A binder for this site on the ABM domain-containing protein from Marinimicrobia bacterium has to cover two kinds of surface at once. A helix presents long, charged side chains, which are costly to strip of water, while the neighboring loop offers mostly nonpolar rings and exposed backbone. The structures and outcomes described here are computational predictions, and none has been tested at the bench.

Target sequence: MHCRITKINHKPDSIDDLLEYLKSVESDVNSIEGLHSVTMVNISETESIAFSEYENEEQMNNAGKKYREIMGGMAQYFSGPPEMSNGDAVWSWSK

Starting binder, an 85-residue minibinder: QEAEEILENVEEVREKLEELVENPEEQYSVVGENLFAWISADGAFIQYELGGKVSDFTVYGENLEEFREKLEAALEIIEEEVRRQ

Computed backbone of the complex, before any changes:
Amino acid sequence: MHCRITKINHKPDSIDDLLEYLKSVESDVNSIEGLHSVTMVNISETESIAFSEYENEEQMNNAGKKYREIMGGMAQYFSGPPEMSNGDAVWSWSK
Amino acid sequence: QEAEEILENVEEVREKLEELVENPEEQYSVVGENLFAWISADGAFIQYELGGKVSDFTVYGENLEEFREKLEAALEIIEEEVRRQ
């Protein structure tokens, strides 16, 4: 599994609208080949962390166009630049 | 092609940077097939895809002059990488 971590800096009153946007693009998210899961964690009024898991790095890169389109729709809620990183899942546990 | 589109998007980012200098309270984005950019007075983000590889920059500056210099340096790195393809 290869993961993307995105810190999203957003306007303080925008989280509900941001989540509504994400619901509106769920079919686009579902269409992404190799995407296994996406979780968004709201950590403050202005900060959220998105964590996604892909089958491999190639599938994450192939999702790039759709990812950028979704990012483009979120941009109206940004209060600062997003910060991204990616890497292999080296340890995973779930029930 | 992807290289030509990326170079066109880079020029678009430069145009938005000029608009930002005149309207520092605004934010701007460039959404292309192979490049996404978001810029504001608080910082910038650029992601691009070249040769199947995705790369990105997050740029901050302590003031507008430093921010412009750093963003231009990032754009030049992108252009250099495209020329090497």

The binder laid a β-sheet across the site. Its Phe36 met the target's helix at Arg68, Met71 and Gly72, while its Trp38, Phe45, Thr58 and Tyr60 gathered around the target's Pro81. Each mutant was built on the working design, meaning the best one up to that point. All swaps were in the binder, and the residues they contacted belong to the target.

The first mutant was Glu33→Leu + Glu49→Asp. Glu33, in a loop, had packed and formed a salt bridge with Lys65, its backbone hydrogen-bonding to Arg68; Glu49, on the third strand, had paired with Arg68. Predicted binding was essentially unchanged, and the starting design stayed. Leu33 kept the packing and backbone bond, while Asp49 bridged both Lys65 and Arg68, perhaps making up for the lost charge.

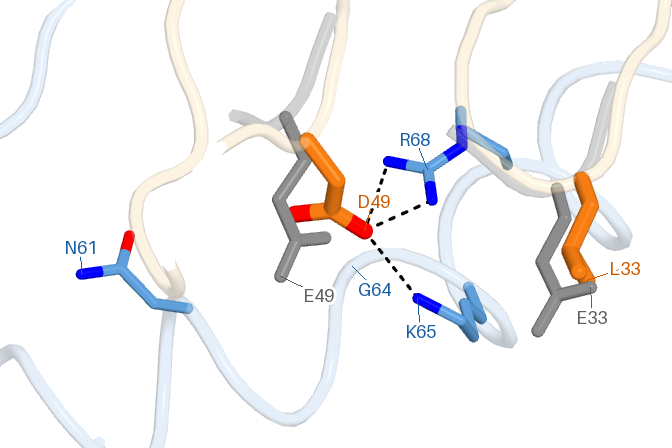
Glu33→Leu + Glu49→Asp near the target's Asn61, Lys65 and Arg68, with old side chains gray, new ones orange and target residues blue. These views use one predicted model apiece and draw its polar contacts as dashes; the text counts only contacts that most of the models share.

Phe36→Leu replaced the second-strand ring that lay across Arg68, Met71 and Gly72. The swap was predicted to destabilize the complex and was dropped. Leucine reached only Arg68, and the binder's Val54 and Thr58 each lost a contact, though its Trp38 gained a hydrogen bond. Glycine leaves an open spot on a helix, which a broad ring probably covers better.

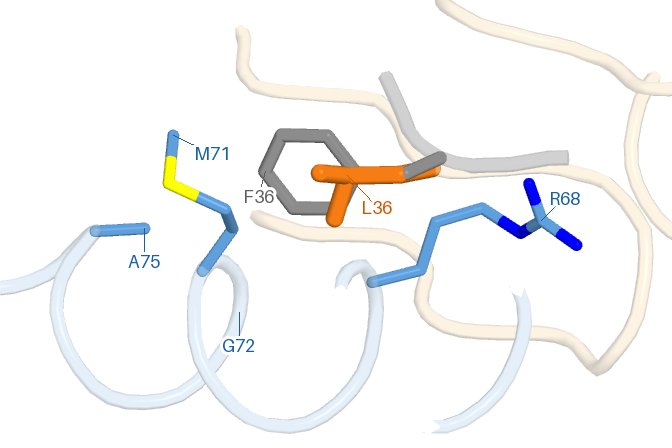
Phe36→Leu beside the target's Arg68, Met71, Gly72 and Ala75.

Gln27→Ser + Gln47→Glu changed two hydrogen-bonding residues: Gln27, in a loop, had bonded to the backbone of Ala75, and Gln47, on the third strand, to Arg68. Predicted binding improved, and this became the working design. Ser27 made no lasting contact, whereas Glu47 formed a salt bridge with Arg68 and packed against Met84. A second carboxylate at the arginine is a plausible cause, but neither swap was tested alone.

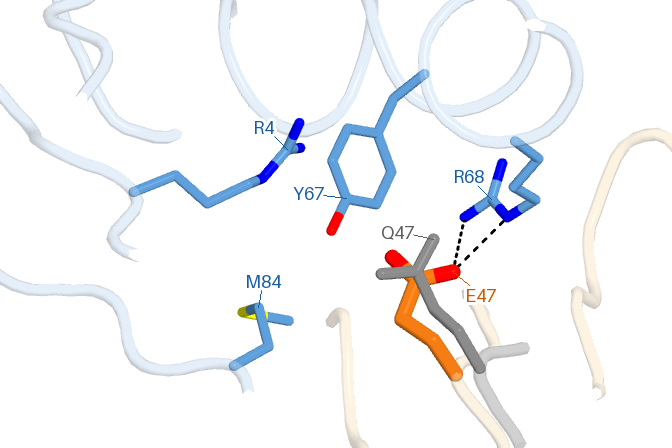
Gln47→Glu among the target's Arg4, Tyr67, Arg68 and Met84.

Glu33→Asp shortened the loop acid by one methylene. In the working design, Glu33 had packed on Lys65 and kept its backbone bond to Arg68, but no longer made a salt bridge. The shorter residue was predicted to stabilize the complex and was carried forward. Asp33 retained both contacts and restored the bridge to Lys65, possibly because a less flexible side chain holds its charge in place more readily.

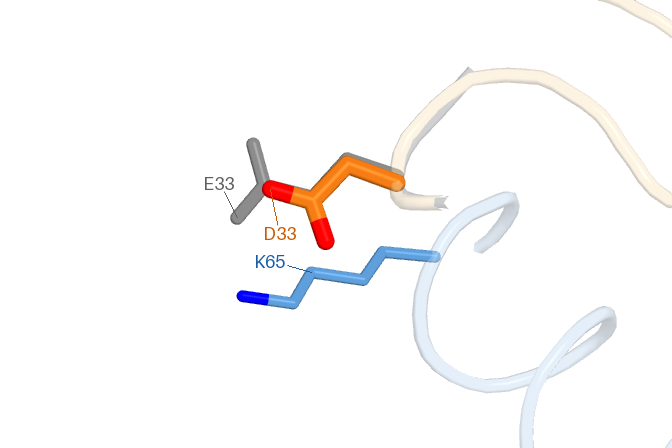
Glu33→Asp next to the target's Lys65.

Gly43→Ser added a side chain to the third strand, where glycine had only grazed Pro81. Predicted binding was improved, so the serine joined the working design. It packed against Pro81, and the interface shifted: the binder's Phe36 reached Ala75 and its Trp38 reached Ser79, while its Asp33 came near the like-charged Glu69. The binder's Gly52 and Val54 lost contacts with Asn61, as did its Asp56 with Met84. Filling a small gap, or steadying the strand, may have outweighed these losses.

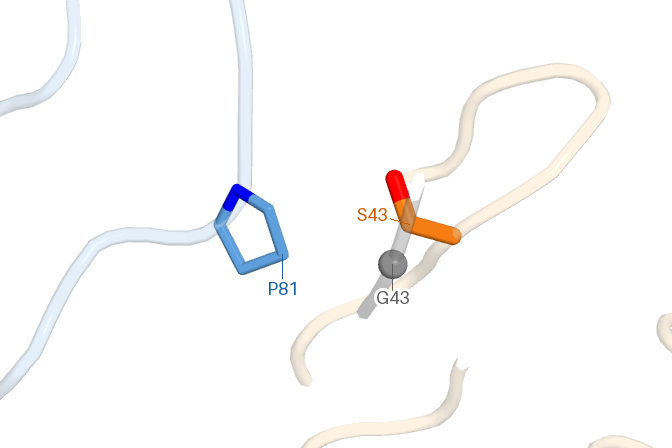
Gly43→Ser beside the target's Pro81.

Tyr60→Phe removed the hydroxyl from a fourth-strand ring resting on Pro81. This made no appreciable difference to predicted binding, and tyrosine stayed. Phenylalanine packed on the same proline, suggesting that the hydroxyl added little.

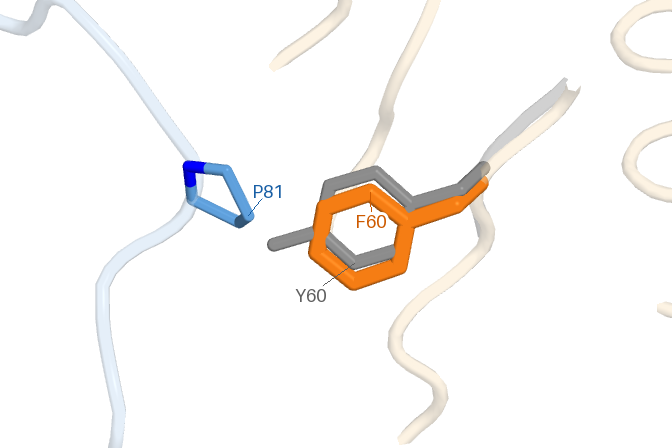
Tyr60→Phe against the target's Pro81.

Val54→Thr put a polar group on the fourth strand, where valine now only brushed Asn61. Predicted binding held level, and the swap was not kept. Threonine, similar in shape, was just as marginal a contact and found no hydrogen bond to the target.

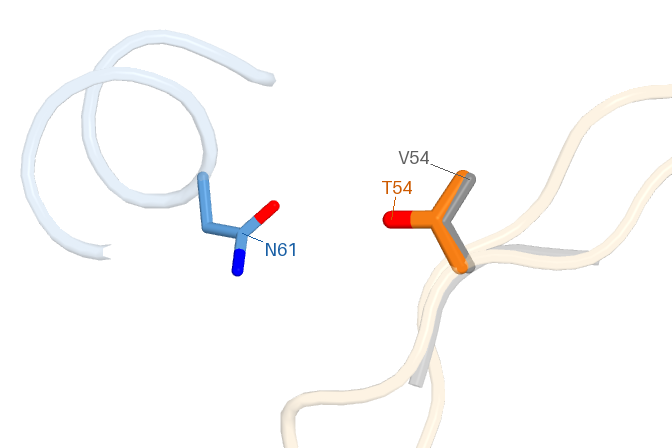
Val54→Thr near the target's Asn61.

In Leu35→Phe + Leu64→Val, the first leucine had skimmed Arg68 from the second strand, and the other, in the second helix, had made no steady target contact. The pair left predicted binding about the same and was set aside. Neither new side chain engaged the target any further, although the binder's Trp38 gained a hydrogen bond to the backbone of Ala75.

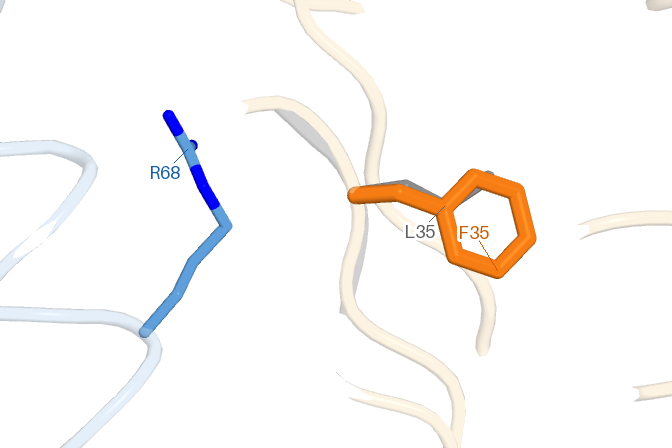
Leu35→Phe near the target's Arg68.

Val31→Gln + Ala44→Thr enlarged two strand residues. Val31 had lightly touched Arg68, Glu69 and Gly72, and Ala44 had been at the fringe of Pro81. Predicted binding was sharply reduced, and the mutant was discarded. Gln31 packed on Glu69, while Thr44 remained peripheral. These contacts do not explain so large a loss; crowding is possible, but neither swap can be singled out.

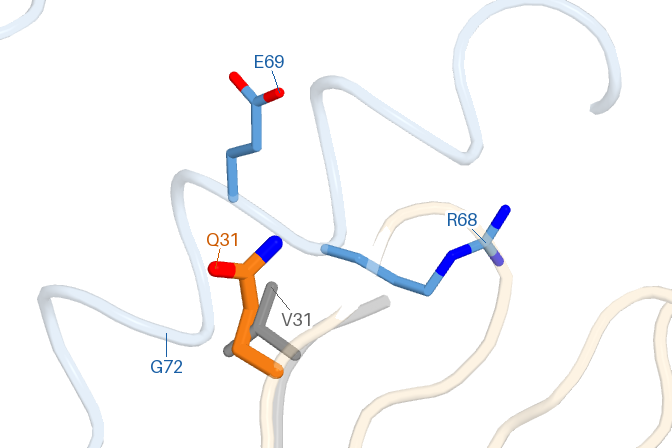
Val31→Gln facing the target's Arg68, Glu69 and Gly72.

Phe45→Trp + Gly52→Gln altered the third-strand ring that covered Pro81, Pro82 and Met84, along with a loop glycine just within reach of Asn61. Together they were predicted to destabilize the complex, so neither was kept. Both new residues had the same partners as the old. The bulkier ring or the loss of a flexible glycine could have been responsible.

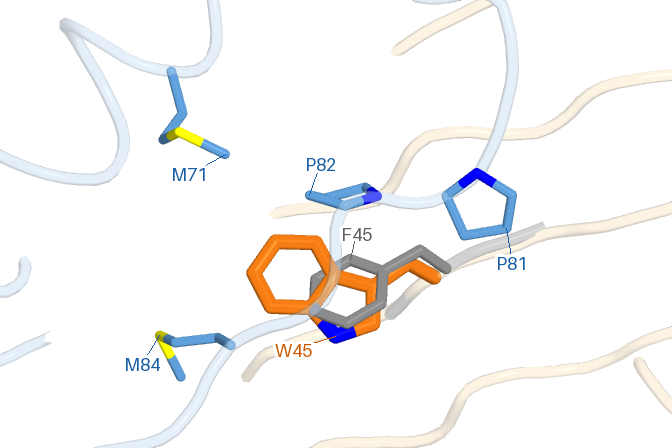
Phe45→Trp among the target's Met71, Pro81, Pro82 and Met84.

Leu35→Phe was then made alone, again replacing a glancing contact with Arg68. Predicted binding was effectively unchanged, and leucine remained. The ring stayed at the margin, and the bond from the binder's Trp38 to the Ala75 backbone reappeared, evidently with little net benefit.

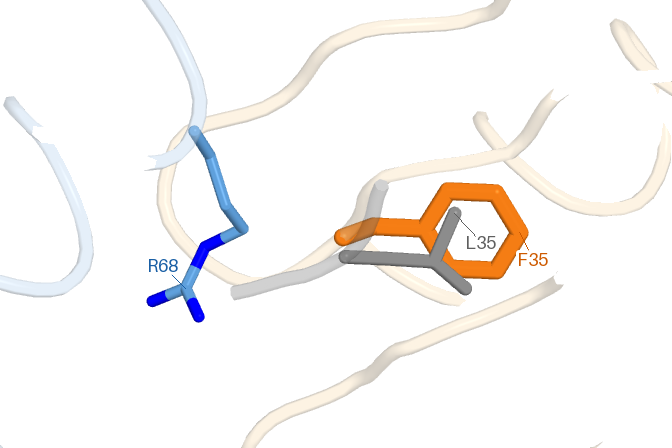
The single swap Leu35→Phe beside the target's Arg68.

Glu47→Lys + Glu49→Phe replaced both acids that formed salt bridges with Arg68. The mutant was predicted to destabilize the complex severely and was rejected. Lys47 still packed on Met84 but brought a positive charge close to Arg4, and Phe49 found no steady partner. Lost ion pairs and added repulsion probably both contributed, though their shares cannot be separated.

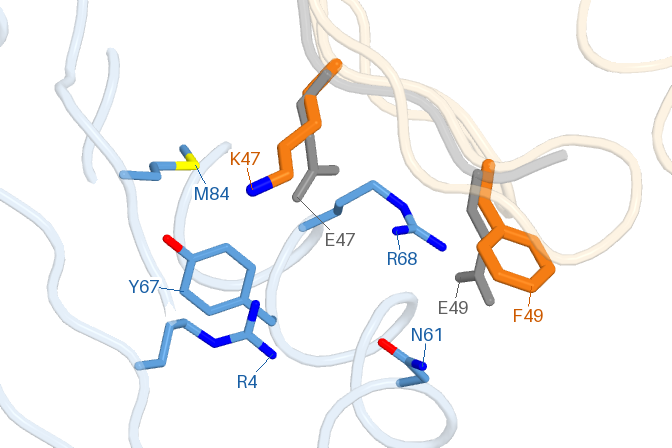
Glu47→Lys + Glu49→Phe near the target's Arg4, Asn61, Tyr67, Arg68 and Met84.

Glu76→Asp shortened a second-helix residue that had no regular contact with the target. Predicted binding barely moved, and the working design stood. Aspartate was likewise out of reach, so there was little at the interface for it to alter.

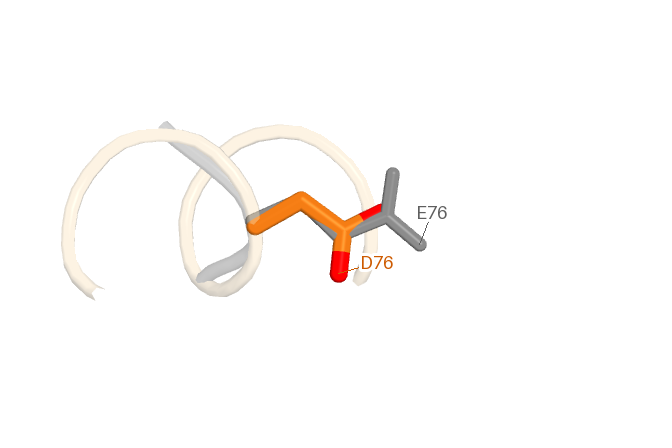
Glu76→Asp, with no target residue close enough to be drawn.

Asn34→Ser trimmed a loop residue at the edge of Arg68. Predicted binding was about the same, and the swap was not adopted. Serine touched the arginine just as lightly, suggesting that either small polar residue served.

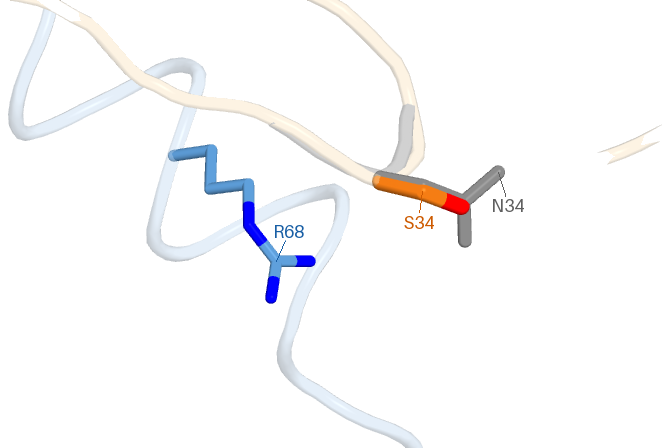
Asn34→Ser near the target's Arg68.

Phe45→His placed a smaller, more polar ring where phenylalanine had packed on Pro81, Pro82 and Met84. Predicted binding was reduced, and phenylalanine stayed. Histidine met the same residues, but it offers less nonpolar surface and is harder to pull from water, which likely made it a poorer partner for proline and methionine.

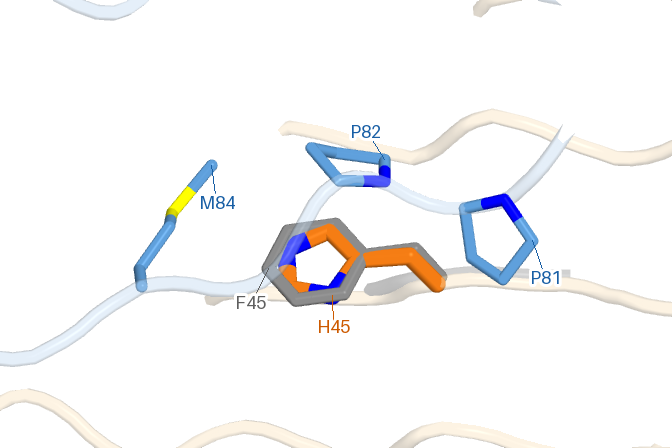
Phe45→His against the target's Pro81, Pro82 and Met84.

Phe45→Trp, now by itself, enlarged the ring over that same patch. Predicted binding fell steeply, and the swap was dropped. Tryptophan gained no new partners, so its bulk may simply have fitted badly. This swap could account for the earlier loss alongside Gly52→Gln and, taken with histidine, suggests that both size and polarity mattered here.

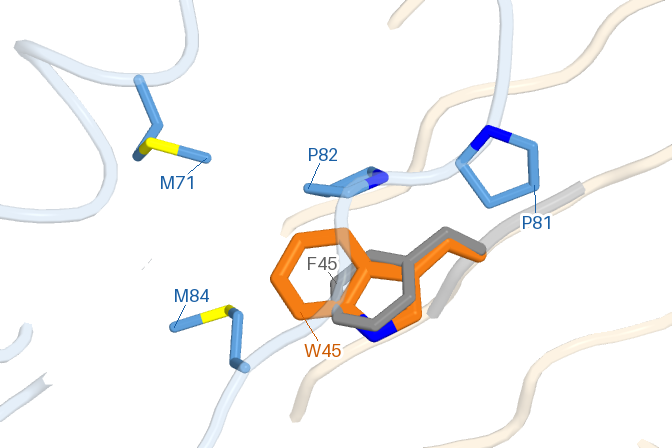
The single swap Phe45→Trp among the target's Met71, Pro81, Pro82 and Met84.

Val31→Ile + Asp33→Glu added a carbon at each position. Val31 had grazed Arg68, Glu69 and Gly72; Asp33, lying near Glu69, had packed and paired with Lys65 and made the backbone bond to Arg68. Predicted binding was greatly reduced, and the mutant was not kept. Ile31 packed on Gly72. Glu33 lost the salt bridge and the closeness to Glu69 but kept its other contacts, and the binder's Asn34 gained a hydrogen bond to Lys65. Undoing the earlier aspartate swap probably cost something, and isoleucine may have crowded the helix, although position 31 was never changed alone.

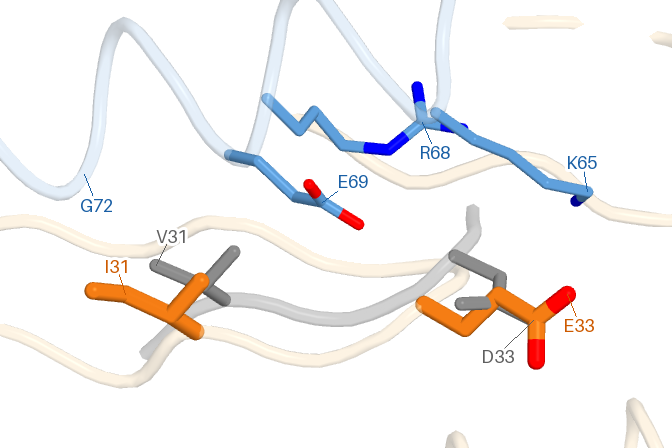
Val31→Ile + Asp33→Glu along the target's Lys65, Arg68, Glu69 and Gly72.

The best design overall carried Gln27→Ser + Glu33→Asp + Gly43→Ser + Gln47→Glu. Its predicted binding was greatly improved over the start, and its interface was modelled with confidence.

Final binder: QEAEEILENVEEVREKLEELVENPEESYSVVGDNLFAWISADSAFIEYELGGKVSDFTVYGENLEEFREKLEAALEIIEEEVRRQ

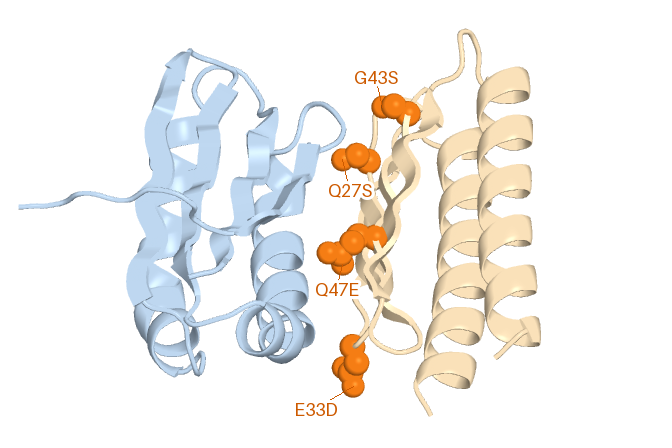
The final complex, with the target pale blue, the binder pale orange and the side chains that differ from the start as orange spheres.

For this target, the predictions favor acids facing the basic residues of the helix: glutamates at binder positions 47 and 49 for Arg68, and the shorter aspartate at 33 for Lys65. They favor aromatic cover beside these, with the binder's Phe36 over the helix around Met71 and Gly72, and its Phe45 on Pro81, Pro82 and Met84. Its Trp38, never varied, spanned Ala75 and the loop through Pro81. Around that proline, serine was preferred to glycine at binder position 43, and either tyrosine or phenylalanine suited 60.

The predictions argue against leucine at binder position 36, histidine or tryptophan at 45, and giving up the two acids at Arg68, particularly for a positive charge near the target's Arg4. Enlarging the binder's Val31 also calls for caution, though that evidence came only from paired swaps. The changes tried at binder positions 34, 35, 54, 64 and 76 made little predicted difference.